The target is 5-carboxymethyl-2-hydroxymuconate isomerase from an unclassified gammaproteobacterium. The site lies on its helices, where nonpolar side chains sit among charged and polar ones.

Target sequence: MPTIHFEYTNNLKISGKIKSLLLEVHYLLVDMIKTDLPTCRSLITPYADYVVGDGNSNNAFIQFSIKILPGRSNELKKQTGKAIFNKINEALLNEIKEFRTDVRVYLQEVDIEHYHGLNE

The starting binder, a 119-residue nanobody: QVQLVESGGGLVQPGGSLRLSCAASGSISRIILMGWYRQAPGEQRESVASMFRNGYAFYADSVKGRFTISRDNAKNTVALQMNSLKPEDTAVYYCHALVADGSEATYYWGQGTQVTVSS

Numbering runs sequentially along each chain, not by an antibody scheme. The binder's CDR2 loop covers target Leu23, Glu24, Tyr27 and Leu28, while CDR1 reaches target Asp31, Met32 and Lys87. CDR3 follows the target helix from Lys78 to Glu90.

Every structure and outcome here is computed, with a prediction rather than an assay deciding each comparison. Each design modifies the current lead, initially the starting nanobody.

## Design 1: positions 98, 102 and 107

Isoleucine in place of Leu98, glutamine in place of Gly102 and asparagine in place of Tyr107 are expected to weaken binding greatly. In the lead, these CDR3 residues respectively touch target Ala83, make a backbone hydrogen bond to Gln79, and lie against Asn86, Lys87 and Glu90. The variant cannot be placed reliably, and no single mutation can be blamed.

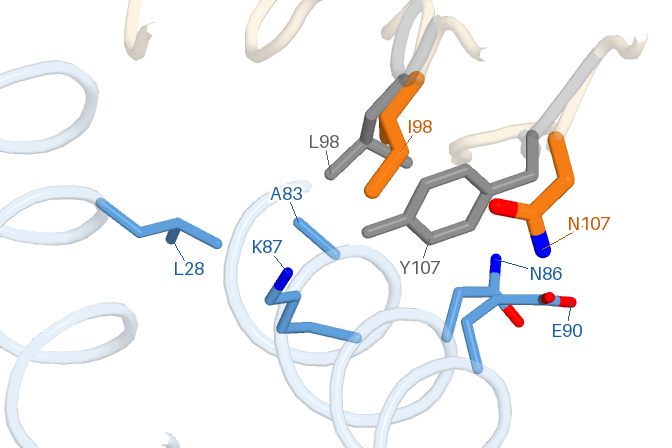
Asn107 and Ile98 are overlaid on the lead's pose near target Ala83, Asn86, Lys87 and Glu90, with old side chains gray, new ones orange and target residues blue. Only one of the repeated predictions is pictured each time, with dashes for its possible hydrogen bonds; only those that persist from model to model count as bonds in the text.

## Design 2: positions 32, 58 and 98

With valine in place of Ile32, tyrosine in place of Phe58 and phenylalanine in place of Leu98, predicted binding is far weaker than the current lead's. Originally Ile32 meets target Met32, Phe58 covers target Leu23, Glu24 and Tyr27, and Leu98 meets target Ala83. No trustworthy pose emerges, perhaps because packing changes in all three loops.

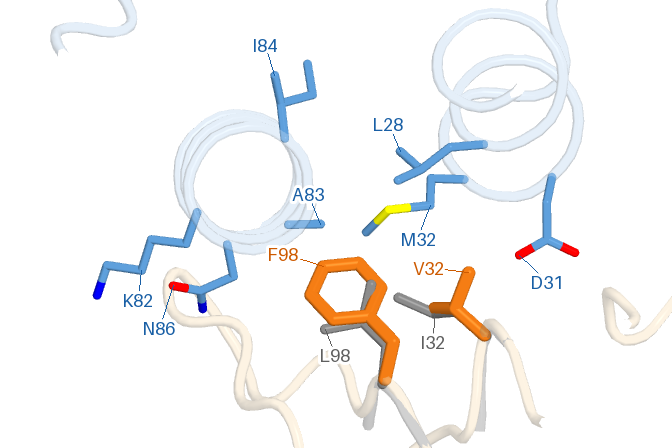
Phe98 and Val32 are overlaid on the lead's pose near target Leu28, Met32 and Ala83.

## Design 3: positions 58, 100 and 106

Glycine in place of Phe58, arginine in place of Ala100 and proline in place of Thr106 amount to a large predicted loss. In the lead, Ala100 rests on target Gln79 and Thr106 grazes target Asn86. The new contacts are uncertain, but glycine removes the ring that meets target Tyr27, and proline may distort CDR3.

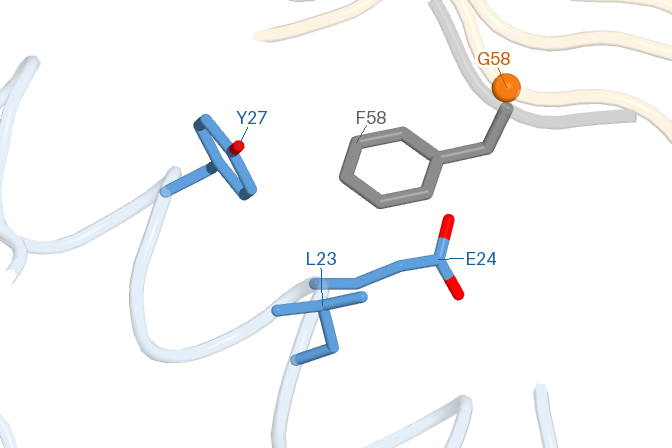
Gly58 is superimposed on the lead's pose beside target Leu23, Glu24 and Tyr27.

## Design 4: positions 58, 102 and 103

The variant with isoleucine in place of Phe58, leucine in place of Gly102 and arginine in place of Ser103 looks like a much worse binder in the prediction. It has no dependable pose. Besides losing the aromatic ring and a flexible glycine, it puts positive charge where Ser103 meets target Lys78, possibly causing repulsion.

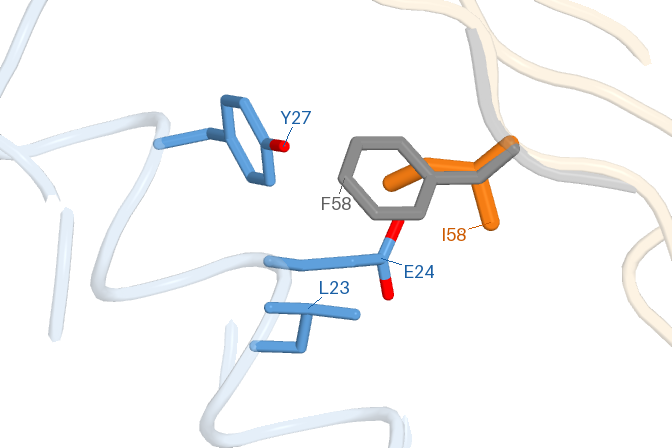
Ile58 is overlaid on the lead's pose beside target Leu23, Glu24 and Tyr27.

## Design 5: position 107

Arginine in place of Tyr107 is expected to weaken binding sharply. The tyrosine lies across target Asn86, Lys87 and Glu90, whereas the arginine variant finds no convincing placement. Arginine could in principle pair with the glutamate, so the result suggests that a broad ring matters more here.

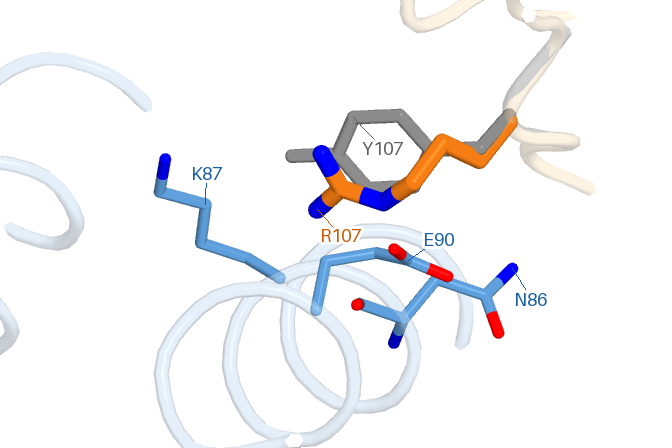
Arg107 is laid onto the lead's pose near target Asn86, Lys87 and Glu90.

## Design 6: positions 33, 98 and 100

With phenylalanine in place of both Leu33 and Leu98, and isoleucine in place of Ala100, modelled binding is far weaker than the lead's. The original residues touch target Lys87, Ala83 and Gln79, respectively. Every replacement is larger, so crowding is plausible, though the pose is too uncertain to show it.

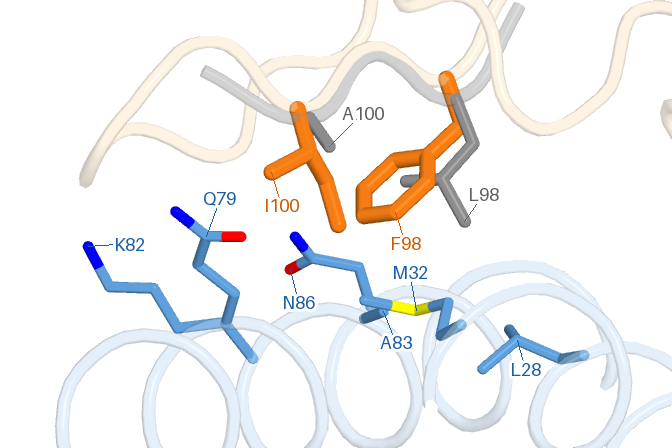
Phe98 and Ile100 appear with target Leu28, Met32, Gln79 and Ala83.

## Design 7: positions 101, 104 and 106

I read arginine in place of Asp101, with aspartate in place of both Glu104 and Thr106, as a large predicted loss. Asp101 and Thr106 only brush the target, but Glu104 forms a salt bridge with target Lys82. A shorter aspartate might reach it poorly, although there is no reliable pose to check.

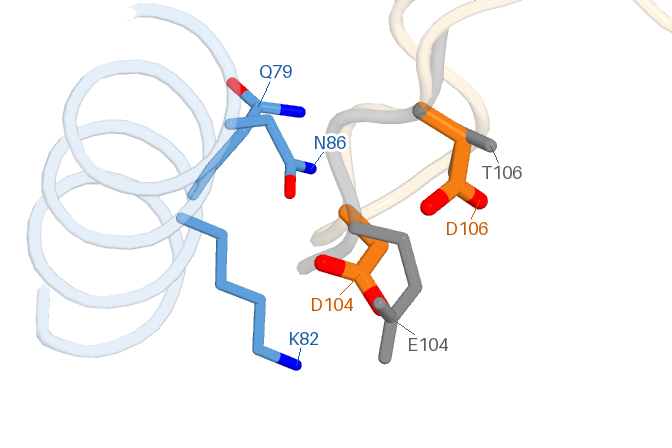
Asp104 and Asp106 are overlaid on the lead's pose near target Gln79, Lys82 and Asn86.

## Design 8: position 58

The variant with tyrosine in place of Phe58 looks like a far worse binder by computation. One added hydroxyl leaves its placement unresolved. The ring's seat on target Leu23, Glu24 and Tyr27 may not accommodate a polar tip, and this mutation alone could account for design 2.

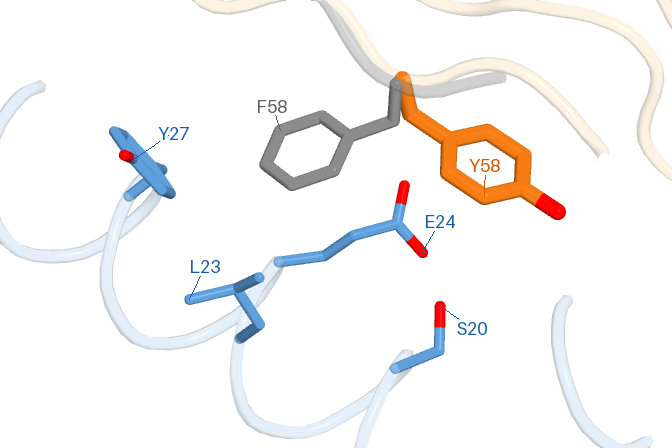
Tyr58 is superimposed on the lead's pose near target Ser20, Leu23, Glu24 and Tyr27.

## Design 9: position 50

Proline in place of Ser50, in CDR2, is expected to weaken binding greatly. Serine hydrogen-bonds to target Glu24, while the proline variant has no credible pose. Proline cannot donate that bond, but it may also disturb the strand supporting the loop.

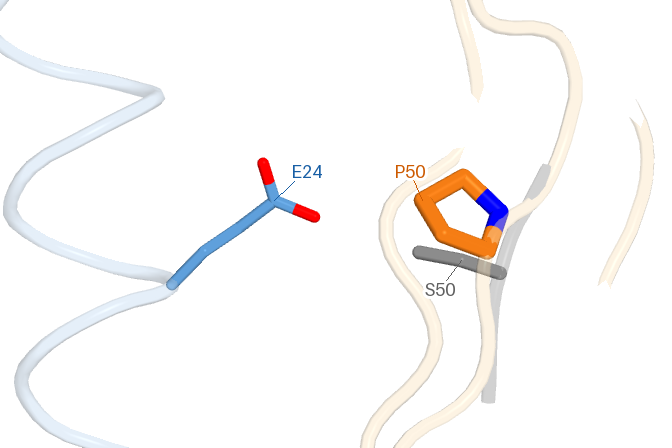
Pro50 is laid onto the lead's pose beside target Glu24.

## Design 10: positions 50, 52 and 105

With asparagine in place of Ser50, isoleucine in place of Phe52 and aspartate in place of Ala105, predicted binding falls far below the lead's. Ser50 originally bonds to target Glu24, Phe52 covers target Tyr27 and Leu28, and Ala105 nestles against target Lys82 and Ala83. The new arrangement is unclear, but losing a ring or burying a charge could each be costly.

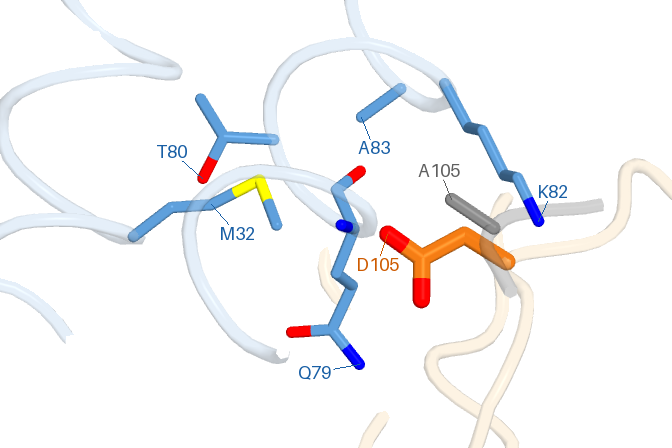
Asp105 is overlaid on the lead's pose near target Gln79, Lys82 and Ala83.

## Design 11: position 98

As I see it, glutamate in place of Leu98 is a large loss for predicted binding. Leucine offers target Ala83 a nonpolar surface. The variant cannot be positioned with confidence, perhaps because a carboxylate there would shed water without gaining a partner.

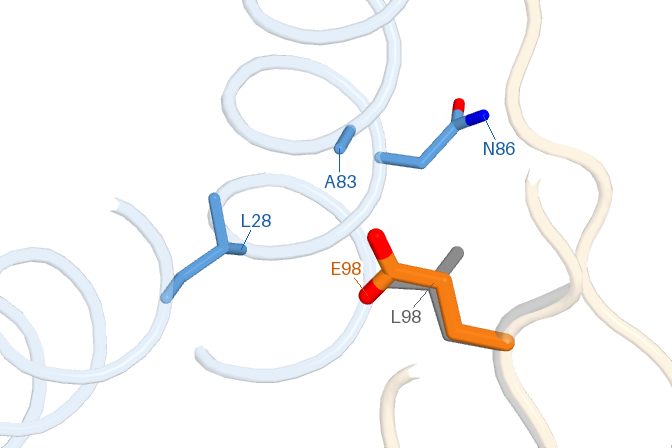
Glu98 is superimposed on the lead's pose near target Leu28, Ala83 and Asn86.

## Design 12: position 107

The variant with lysine in place of Tyr107 is modelled as a much worse binder than the lead. As with arginine, no dependable contacts replace those with target Asn86, Lys87 and Glu90. A flexible cation seems a poor substitute for the ring, and the target lysine may repel it.

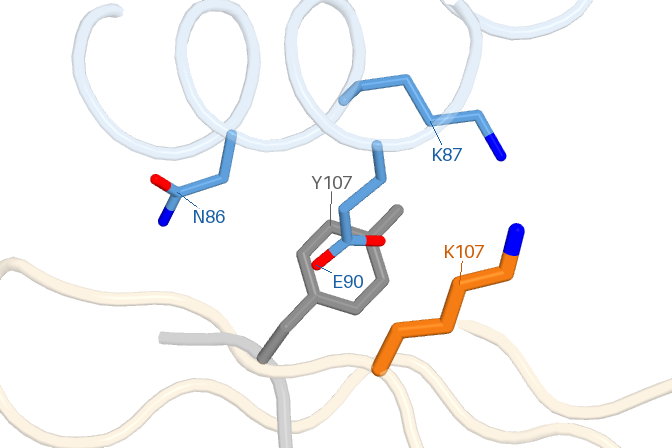
Lys107 appears with target Asn86, Lys87 and Glu90.

## Design 13: positions 101, 105 and 107

Asparagine in place of each of Asp101, Ala105 and Tyr107 is expected to weaken binding severely. Asp101 only skims target Gln79, so the likelier causes are the other two, which lie closely along the helix. Without a reliable pose, that remains an inference.

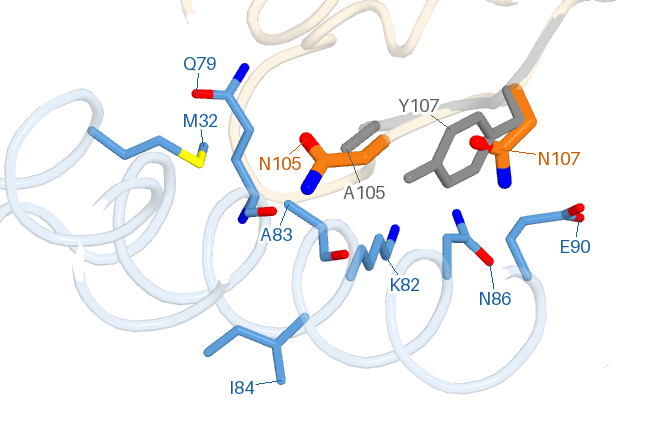
Asn105 and Asn107 are overlaid on the lead's pose near target Lys82, Ala83, Asn86 and Glu90.

## Design 14: position 33

With isoleucine in place of Leu33, predicted binding is stronger, and this design becomes the current lead. Leucine in CDR1 rests against target Lys87, which isoleucine scarcely reaches. Binder Arg53 also loses its salt bridge to target Asp31, and binder Leu98 and Ser103 ease away from target Ala83 and Lys78. These contact changes do not explain the gain.

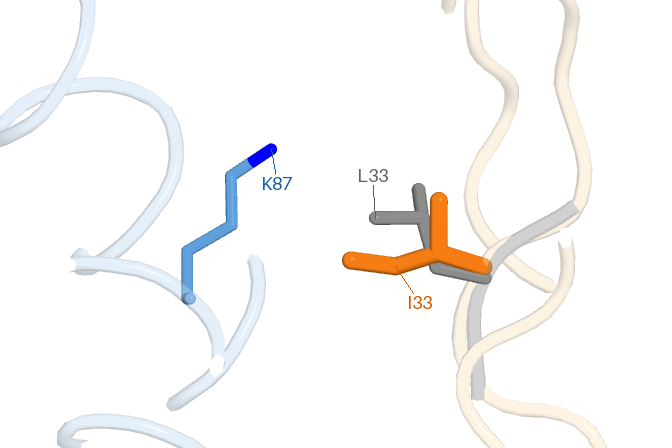
Isoleucine in place of Leu33 is shown beside target Lys87.

## Design 15: positions 31, 98 and 103

Proline in place of Ile31, phenylalanine in place of Leu98 and lysine in place of Ser103 add up to a large predicted loss. Position 31 makes no lasting contact either way, and 103 stays marginal. Phe98 presses on target Leu28 and Ala83, which leucine only grazes.

Elsewhere, binder Ile32 and Ala100 gain packing on target Leu28 and Met32, and the salt bridge to target Asp31 passes from binder Arg30 to Arg53. Binder Ser50 loses its bond to target Glu24. Added packing evidently does not guarantee a better prediction.

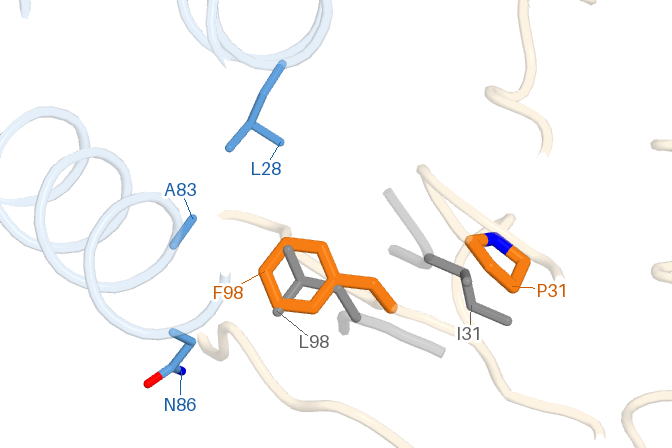
Phe98 and Pro31 are shown with target Leu28, Ala83 and Asn86.

## Design 16: positions 54, 101 and 106

The variant with alanine in place of Asn54, arginine in place of Asp101 and asparagine in place of Thr106 looks like a better binder in the prediction. It becomes the current lead, retaining Ile33.

Asn106 hydrogen-bonds to target Asn86, which threonine merely brushes, and amides suit each other because both donate and accept. Ala54 gives up a faint contact with target Tyr27, Arg101 stays at the fringe of target Gln79, and binder Ser50 loses its bond to target Glu24. The new bond may explain the gain, but no design isolates it.

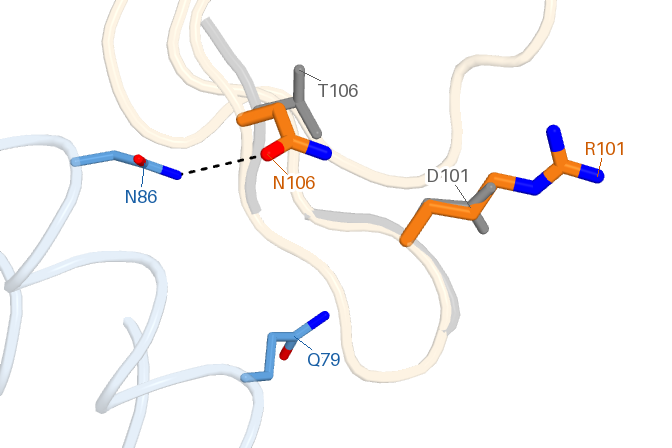
Asn106 and Arg101 appear with target Gln79 and Asn86.

## Design 17: position 103

Glutamate in place of Ser103 is expected to weaken binding greatly, so the lead stands. Serine sits against target Lys78, whereas glutamate bonds to target Ser73 and lies against Glu75. Binder residues 105 to 107 gain hydrogen bonds to target Gln79, Lys82 and Ala83, suggesting that CDR3 slides along the helix. That shift may be the cost: binder Ala100 and Gly102 lose their hold on target Gln79, as does framework Arg45 on target Asn94.

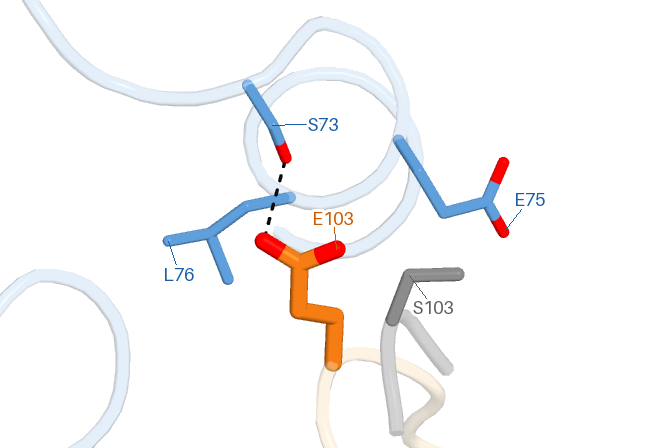
Glu103 is shown near target Ser73, Glu75 and Leu76, with the old binder laid onto the new pose.

## What this target wants

The best overall is design 16, which carries Ile33, Ala54, Arg101 and Asn106. It has a confidently modelled interface and is predicted to bind far better than the starting nanobody.

Its sequence: QVQLVESGGGLVQPGGSLRLSCAASGSISRIIIMGWYRQAPGEQRESVASMFRAGYAFYADSVKGRFTISRDNAKNTVALQMNSLKPEDTAVYYCHALVARGSEANYYWGQGTQVTVSS

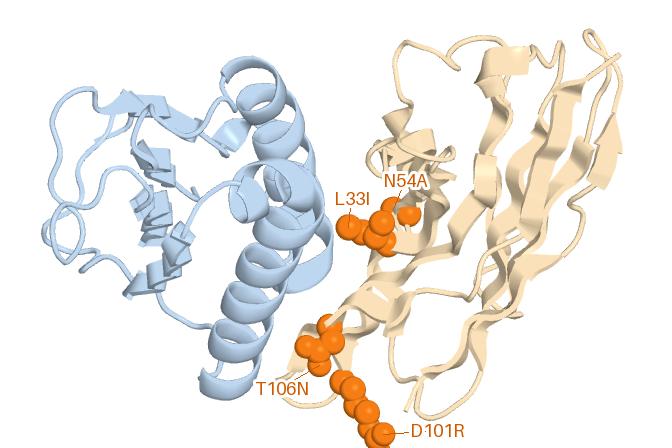
The whole complex shows the target in pale blue and the binder in pale orange, with side chains that differ from the start as orange spheres.

The predictions favor aromatic rings on both parts of the site. Binder Phe52, Tyr56 and Phe58 gather around target Tyr27, and binder Tyr107 spans target Asn86, Lys87 and Glu90. Single mutations give the firmest evidence for keeping Phe58 and Tyr107.

Polar contacts surround these rings. Binder Arg30 and Arg53 both pair with target Asp31 in the best design, Glu104 pairs with target Lys82, and Asn106 bonds to target Asn86. Framework Tyr37 and the Arg45 backbone bond to target Glu90 and Asn94, respectively. Small residues at binder positions 100, 102, 103 and 105 appear to let CDR3 lie close to the helix. Isoleucine is preferred to leucine at 33, and the Ser50 hydrogen bond seems dispensable.

The predictions disfavor a hydroxyl on the binder's ring at 58, a cation at 107, glutamate at 98 or 103, and proline at 50. Every design with phenylalanine at 98 also fares badly, though always alongside other mutations. The favored approach is to preserve the aromatic contacts and the seating of CDR3, and to adjust the residues at their edges.